# Nanobody edits against a Meloidogyne javanica PH domain-containing protein

The target was a PH domain-containing protein from Meloidogyne javanica.

Target sequence: MSSLIKEGFIQRYKAGFLISNKWKSNYVVLYSDSTLAFFNNRGDGRPVETIYLKNVVPYTCVGFMCDRMPVRRPSLPQGVAVQRLVGIGMDPQASKVHWILFPSEQIL

Starting nanobody (VHH), numbered sequentially along the chain: QVQLVESGGGLVQAGDSLRVSCAGSGFNFGSLDFGWFRQAPGKEREFVASITVFGSTKYADSVRGRFTISRDNAESMMYLQMNSLKPEDTAVYYCAAGLIIFSTSTSEESYHYWGQGTQVTVSS

Predicted starting complex, target first:
């Protein structure tokens, strides 16, 4: 039985024709089975995205290492240090990437 | 494909120093958080030390001031320098890797990959 390890708010990158490349708040939950579940709002019953971290750790980059990924990282909001950035590539070619910004107070 | 391999364990006397190493492959070493855990015979595995992608470290109270965790991302190596060793430090030492920036670094469940362990024995 998996258990909740940690939860909290992060920003996830949303790109789209009608959306001006925006960082959107998501509520995330990490479970003991390595499942990372993303919710649009805290308390929602169904995640909008689920990632099994154990399968994608090799394709994940943090901070400055995101510039070494095979795809270009998104622009960061004004005043945001790249150390807050995580790129979770879903395959070796990073054909799909979940871009996440952590609150600075939770990094340390 | 992800591998963590510990080395550097051995038999030492109380008061000695020893450095154990963890070599990583099959992943972007600079983007993971790492930890050391240890397990003495008949006991549960316990947290020893951790180091984040940003270089922040944590230590169990029993080793603080004596042990130093470090990482060399260029060589894909993590180290645990163990000074002033005591017989109570006798254990198999495991390195672990994960994306723990979402979770606590002291929990085994935060780590996704584990090595096979290296034995450290401290005689009195």
């Amino acid at each position: 039985m998996s258990s909740l390890i940690k939860e909290g708010f992060i920003q996830r990158y949303k790109a789209g024709f009608l959306i001006s490349n925006k960082w959107k708040s998501n509520y995330v939950v990490l479970y003991s089975d390595s499942t990372l579940a993303f919710f649009n709002n805290r308390g929602d019953g169904r995640p909008v995205e689920t990632i099994y971290l154990k399968n994608v750790v090799p394709y994940t980059c943090v901070g400055f290492m995101c510039d070494r990924m095979p795809v270009r990282r998104p622009s960061l909001p004004q005043g945001v240090a790249v150390q807050r950035l995580v790129g979770i590539g879903m395959d070796p070619q990073a054909s799909k990437v979940h871009w996440i910004l952590f609150p600075s107070e939770q990094i340390l | 494909q992800v591998q963590l391999v510990e080395s550097g364990g051995g038999l030492v006397q109380a008061g000695d120093s020893l450095r154990v190493s963890c070599a990583g492959s099959g992943f972007n070493f600079g983007s993971l958080d790492f930890g050391w855990f240890r397990q003495a015979p008949g006991k549960e595995r316990e947290f020893v030390a951790s180091i984040t992608v940003f270089g922040s470290t944590k230590y169990a109270d029993s080793v603080r001031g004596r042990f130093t965790i470090s990482r060399d991302n260029a060589e894909s190596m993590m180290y645990l320098q163990m000074n002033s060793l005591k017989p109570e430090d006798t254990a198999v030492y495991y390195c672990a890797a994960g994306l723990i920036i979402f979770s606590t670094s002291t929990s085994e469940e935060s780590y996704h990959y584990w090595g096979q362990g290296t034995q450290v024995t401290v005689s009195s």

All structures and changes in binding were computed predictions, and none was checked by experiment.

## CDR1, CDR3 and the surface around target Thr60

The variant Gly30Asp/Leu99Tyr sharply reduced predicted binding relative to the starting design, and no reliable bound structure emerged. In the starting nanobody, Gly30 in CDR1 had only grazed target Met65, while Leu99 in CDR3 rested against target Thr60. A tyrosine ring may have been too bulky for the leucine's place, although the new charge and lost flexibility at position 30 could also have mattered.

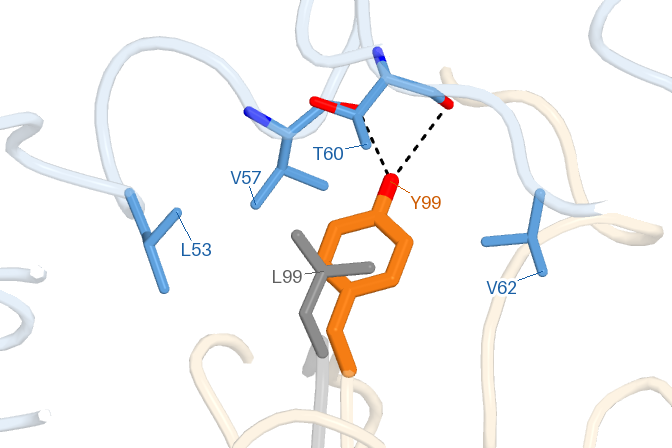
Leu99Tyr is shown with the old side chain in gray, the new one in orange, and target Leu53, Val57, Thr60 and Val62 in blue. Only one of the repeated predictions is pictured each time, with dashes for its possible hydrogen bonds; the text goes by what most predictions agree on, which may be fewer bonds.

Ser31Ala/Thr52Ser/Glu109Tyr greatly improved predicted binding and became the parent sequence. Binder Ser31 had touched target Cys61 and Val62 and hydrogen-bonded to the latter's backbone. Alanine gave up that bond and lay against target Thr60 and Val62, whose methyl groups suit a small nonpolar neighbor. Binder Tyr109 kept the glutamate's contact with target Ser32 but not with Ile5, and position 52 had no stable partner before or after. Elsewhere, binder Phe27 reached target Val57, and binder Leu99 moved from target Thr60 to Leu53. Better hydrophobic packing was a plausible cause, but no single edit could be credited.

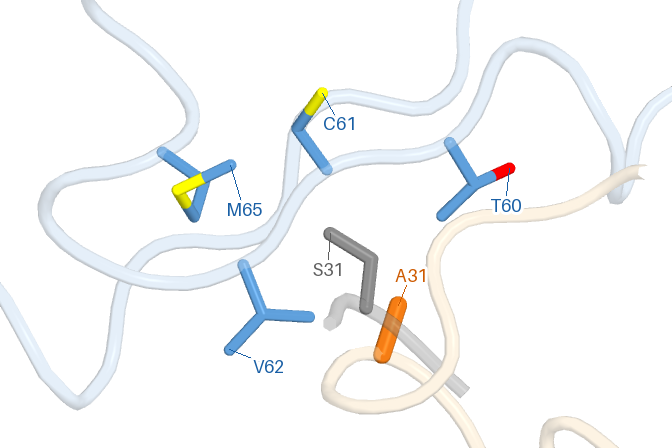
Ser31Ala is shown beside target Thr60, Cys61, Val62 and Met65.

Gly26Ala/Ser110Gly underperformed the new parent by a wide margin in silico. Binder Gly26 had brushed target Pro58, and binder Ser110 had brushed target Ile5 and Leu30; neither replacement held a contact. The nanobody shifted, and its Phe27 and Leu32 left target Val57. Because one edit removed a glycine and the other introduced one, altered loop flexibility may have mattered more than the faint contacts at those sites.

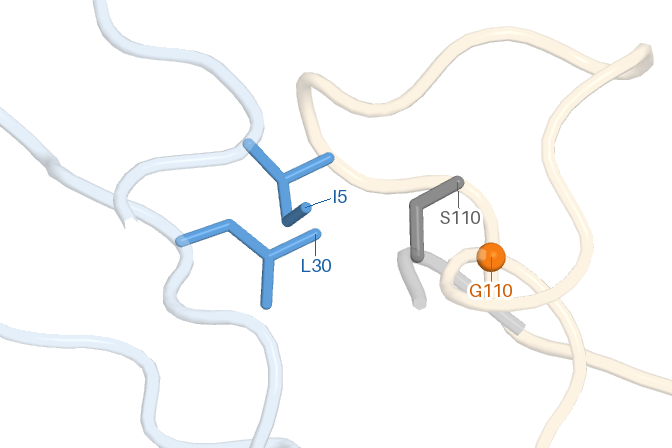
Ser110Gly is shown with target Ile5 and Leu30.

Leu32Pro/Lys58Glu/Tyr109Ala was predicted to boost binding and took over as the parent sequence. Binder Lys58 in CDR2 had sat near target Lys6, so the glutamate may have relieved repulsion between positive charges, though it formed no lasting contact itself. Binder Pro32 lost the leucine's contact with target Val57, while binder Leu99 picked up target Val57 and Thr60. Binder Ala109 still touched target Ser32, so that contact did not require a large ring.

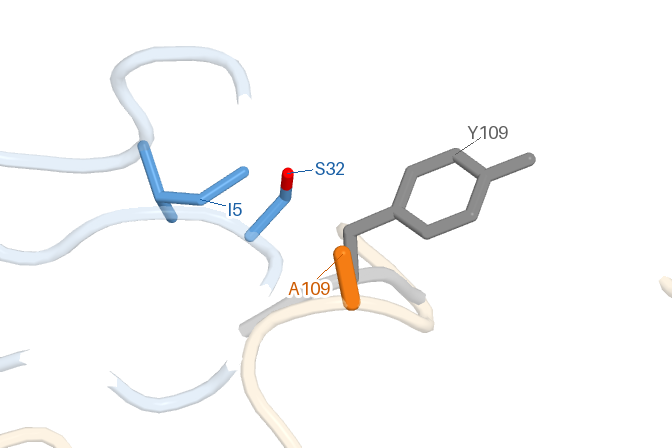
Tyr109Ala is shown next to target Ile5 and Ser32.

## CDR2 and the middle of CDR3

With Ile101Trp/Phe102Tyr/Ser107Thr, predicted binding was strongly reduced. Binder Phe102 had lain across target strand residues Lys6, Glu7, Gly8, Ile10 and Val28, with a backbone hydrogen bond to target Gln106. In the shifted complex, the tyrosine met the target's own Phe102 instead. Binder Trp101 traded target Leu36 and Ile100 for Val86, Phe102 and Leu108, and binder position 107 lost a light touch on target Ile5. The enlarged side chains probably did not fit the original seat, and their new contacts did not appear to compensate.

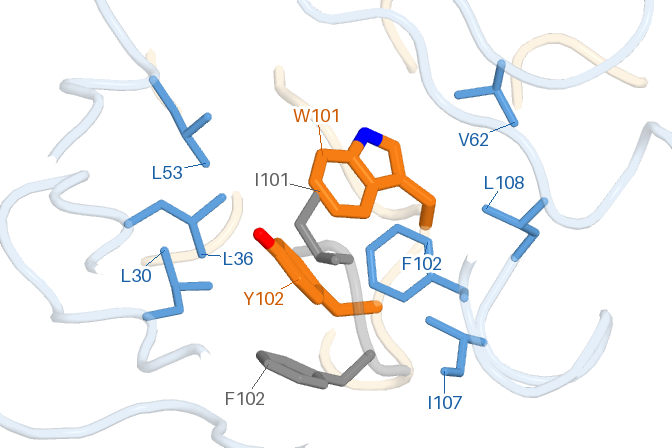
Ile101Trp/Phe102Tyr is shown among target Leu30, Leu36, Phe102 and Leu108.

Phe27Ser/Phe54Tyr/Phe102His was predicted to diminish binding severely, and the nanobody could not be placed with confidence. In the parent, binder Phe27 covered target Val57, binder Phe54 met target Phe102, Gln106 and Ile107, and binder Phe102 lay on the strands. Every replacement was more polar, which likely suited these largely nonpolar contacts poorly.

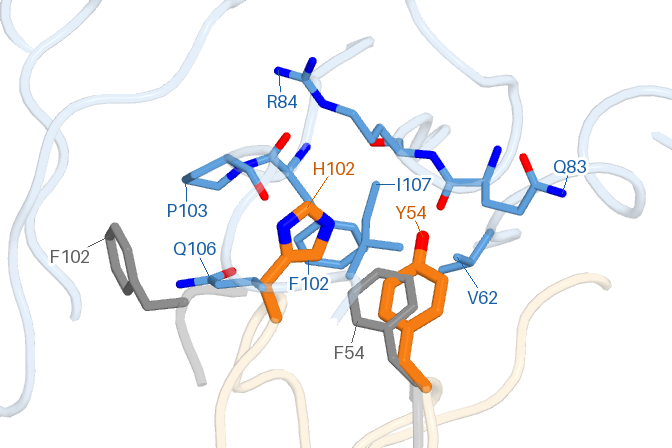
Phe54Tyr/Phe102His is overlaid on the parent's pose near target Gln83, Phe102, Gln106 and Ile107.

## The end of CDR3 and CDR1, around target Lys54 and Val57

Ala31Ser/Glu58Lys/His112Phe heavily underperformed in silico. Binder His112 had hydrogen-bonded to target Ser34 while touching target Leu53 and Lys54. Phenylalanine kept those neighbors and added target Val57, but its ring could not supply the hydrogen bond. The restored binder Ser31 only skimmed target Thr60, and binder Lys58 found no stable partner. The nanobody also moved, taking its Val53 and Phe54 off target Phe102. The missing bond may have contributed, but its effect could not be separated from the two reversions.

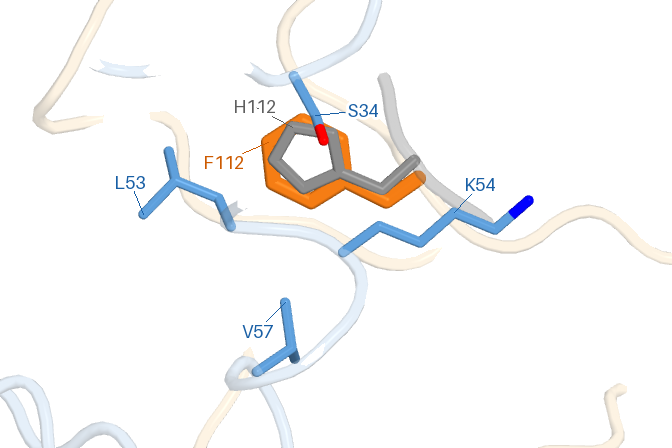
His112Phe is shown against target Ser34, Leu53, Lys54 and Val57.

Predicted binding was much reduced by Ile100Tyr/Ser105Gln/Tyr113Trp. Binder Tyr113 had both rested on target Lys54 and Val57 and hydrogen-bonded to the backbone of that lysine. Tryptophan preserved the packing without the bond, suggesting that an aromatic ring alone was not enough. Binder position 100 also switched from target Lys6 to Leu30, while binder position 105 remained peripheral.

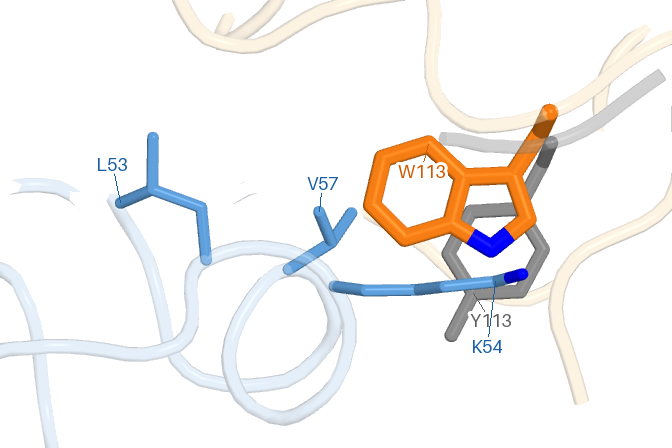
Tyr113Trp is shown with target Leu53, Lys54 and Val57.

Gly26Tyr/Ala109Pro/Tyr113Arg greatly diminished predicted binding. Binder Arg113 offered the complementary case, keeping the hydrogen bond to the target Lys54 backbone but losing target Val57. Binder Tyr26 made no lasting contact, and binder Pro109 touched target Ile5 as well as Ser32. The nanobody slid so that its Phe29 met target Tyr59 and Met69, while its Val53 and Phe54 left target Phe102.

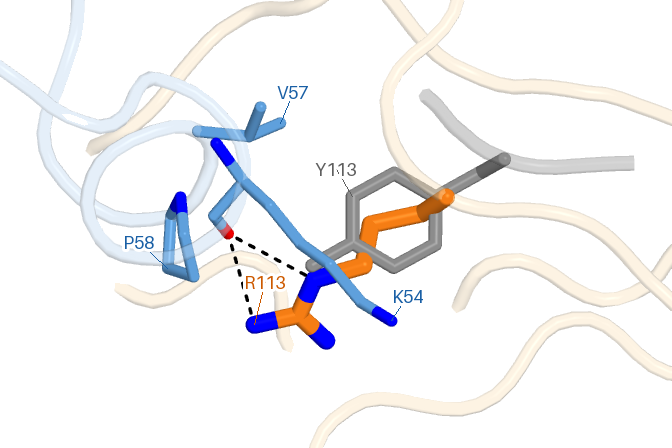
Tyr113Arg is shown near target Lys54, Val57 and Pro58.

In silico, Phe27Thr/Asn28Thr/Tyr113Phe fell far below the parent sequence. Without the hydroxyl, binder Phe113 retained target Val57 but lost both the bond and the packing at target Lys54. Binder Asn28 had hydrogen-bonded to the backbone of target Thr60; the threonine instead paired backbone to backbone with target Pro58 and touched target Tyr59. Binder position 27 moved from target Val57 to Pro58. With the whole pose displaced, the hydroxyl was only one possible cause.

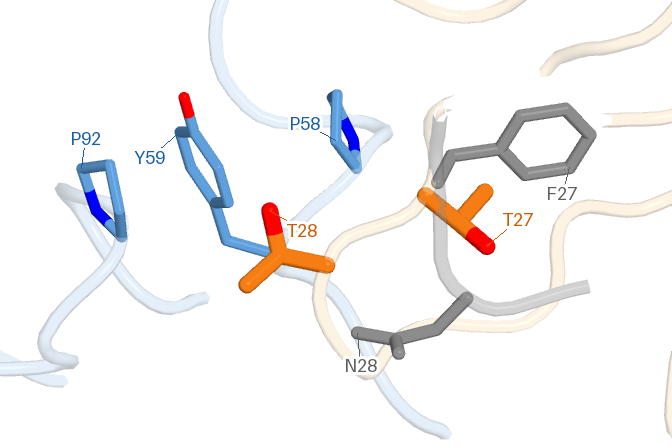
Phe27Thr/Asn28Thr is shown with target Pro58, Tyr59 and Pro92, with the parent overlaid on the new pose.

Asn28Gly/Ala31Leu/Tyr113Gly brought a large reduction in predicted binding. Glycine left binder position 113 without a side chain to engage target Lys54 or Val57. Binder Gly28 bonded to the backbone of target Pro58, and binder Leu31 reached target Met65 in place of Thr60. Again the nanobody shifted, gaining contacts through its Phe29 while CDR2 left target Phe102, an exchange that appeared consistently unfavorable.

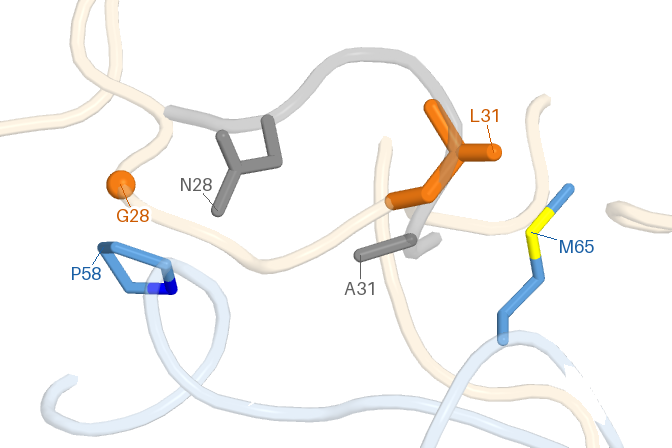
Asn28Gly/Ala31Leu is shown with target Pro58 and Met65, with the parent superimposed on the new pose.

## The three loops and the ends of the target chain

Ala31Leu/Pro32Leu/Phe102Leu was predicted to diminish binding drastically and gave no dependable model of the complex. Binder Ala31 had sat against target Thr60, whereas binder Pro32 had no stable contact. Leucine at binder position 102 remained hydrophobic but lacked the flat face that had spanned the target strands. Either that change of shape or added bulk in CDR1 could have been responsible.

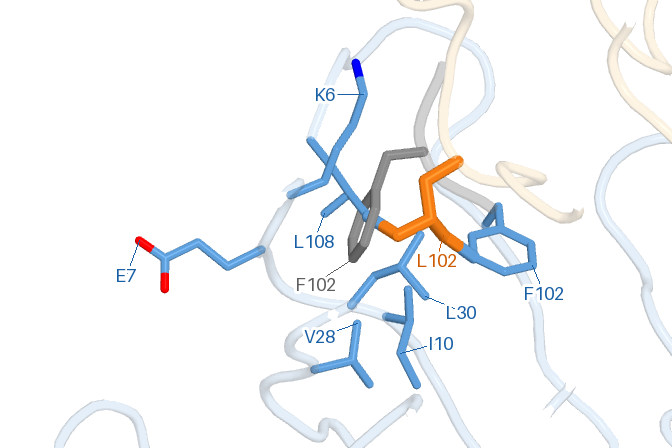
Phe102Leu is shown with target Lys6, Glu7, Ile10 and Val28.

Phe27Tyr/Ser56Ile/Phe102Tyr markedly underperformed in silico, leaving the binding mode uncertain. Binder Ser56 had only grazed target Leu108, and the other edits added hydroxyls to rings lying on target Val57 and on the target strands. Burying a hydroxyl without a partner is costly, which could explain why both variants carrying binder Tyr102 fared poorly, though neither isolated that edit.

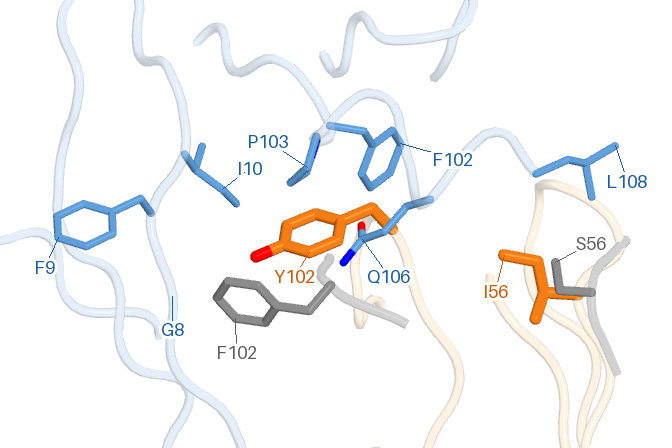
Ser56Ile/Phe102Tyr is laid onto the parent's pose beside target Gly8, Ile10, Gln106 and Leu108.

Gly55Lys/Ala109Asn outperformed the parent sequence in silico and replaced it. Binder position 55 had no steady partner as either glycine or lysine, and binder Asn109 touched target Ser32 just as alanine had. The contacts did not explain the gain.

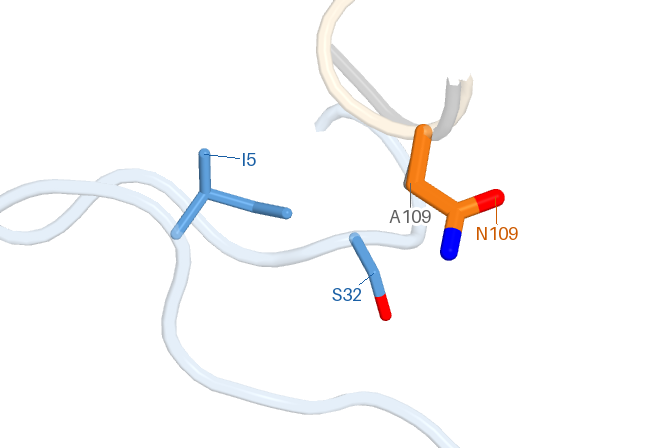
Ala109Asn is shown beside target Ile5 and Ser32.

## CDR3 between target Val57 and Lys6

Leu99Phe/Asn109Ser steeply reduced predicted binding against this parent, and no trustworthy pose was obtained. Binder Leu99 had nestled among target Leu53, Val57 and Thr60, while binder Asn109 met target Ser32. Position 109 had already accepted quite different side chains, and the earlier variant with Tyr99 had also lacked a clear pose. A poor fit for aromatic rings at position 99 was therefore the likelier explanation.

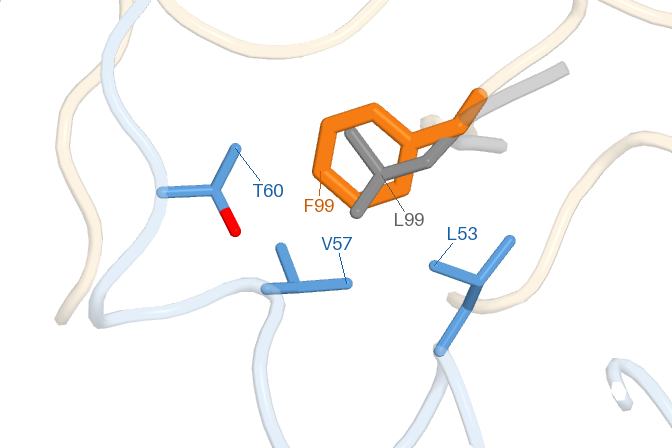
Leu99Phe is shown among target Leu53, Val57 and Thr60.

Predicted binding was reduced with Ser103Val/Thr104Ser/Ser107Asn. Binder Ser103 and the backbone of binder Thr104 had both hydrogen-bonded to target Lys6, and their replacements stayed near that lysine without bonding to it. Binder Asn107 settled against target Ile5, but binder Phe54 lost target Gln83. The lost polar interactions may have outweighed the new packing.

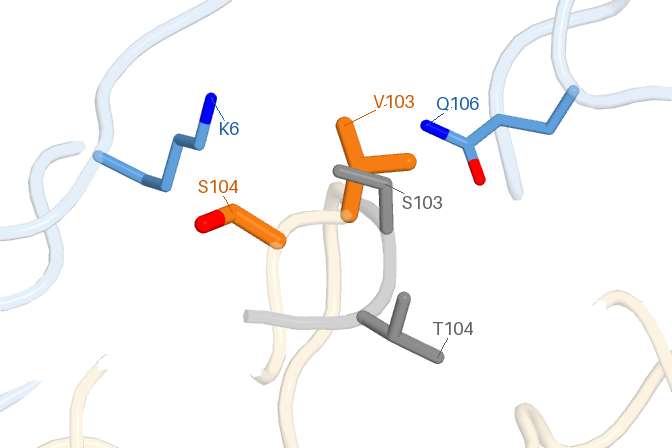
Ser103Val/Thr104Ser is shown with target Lys6 and Gln106.

Gly30Ser/Phe54Gly/Ser103Phe was predicted to diminish binding substantially. Removing the ring of binder Phe54 erased its contacts with target Gln83, Phe102, Gln106 and Ile107. Binder Phe103 leaned on target Lys6 without the serine's hydrogen bond, and neighboring binder Phe102 lost target Lys6 and Glu7. Binder position 30 stayed at the margin, so the other two edits were the more probable causes.

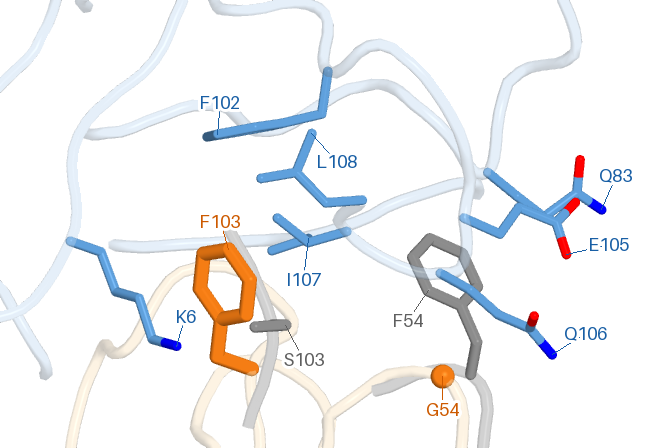
Phe54Gly/Ser103Phe is shown with target Lys6, Gln83, Phe102, Gln106 and Ile107.

## The whole interface

The best design was the Gly55Lys/Ala109Asn variant, which differed from the start by Ser31Ala/Leu32Pro/Thr52Ser/Gly55Lys/Lys58Glu/Glu109Asn. It far outperformed the starting nanobody in silico, and its interface was modelled with confidence.

Final sequence: QVQLVESGGGLVQAGDSLRVSCAGSGFNFGAPDFGWFRQAPGKEREFVASISVFKSTEYADSVRGRFTISRDNAESMMYLQMNSLKPEDTAVYYCAAGLIIFSTSTSENSYHYWGQGTQVTVSS

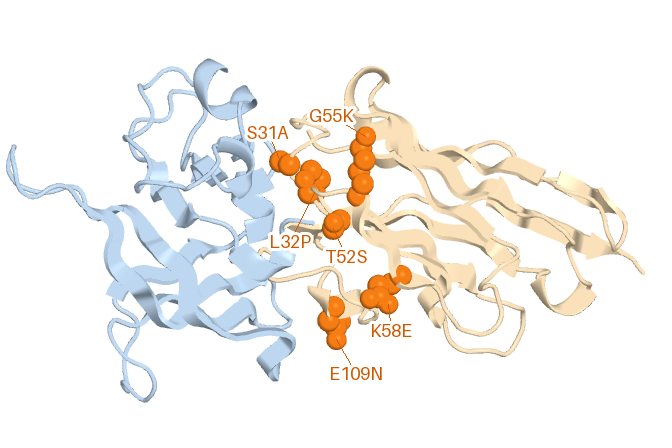
The final complex is shown with the target in pale blue, the binder in pale orange, and side chains that differ from the start as orange spheres.

Because every variant combined edits, the preferences of single positions remained inferences. The predictions favored a closely fitted hydrophobic core: binder Phe102 across the target strands near Ile10 and Val28, binder Ile101 on target Leu36 and Ile100, and binder Phe54 against target Phe102 and Ile107. Around target Val57 and Thr60, they favored a binder with phenylalanine at 27, a small alanine at 31 and an aliphatic leucine at 99.

Beside that core, they favored side chains able to hydrogen-bond. Binder Tyr113 was the only residue tried there that combined packing on target Val57 with a bond to the target Lys54 backbone. The binder's His112, Ser103 and Asn28 bonded respectively to the target's Ser34, Lys6 and Thr60 backbone.

The predictions argued against aromatic rings at binder position 99, replacement of binder Phe27, Phe54, Phe102 or Tyr113, trading hydrogen bonds for bulk, and possibly a positive charge near target Lys6. The variants they favored kept those anchors and changed small or peripheral contacts around them.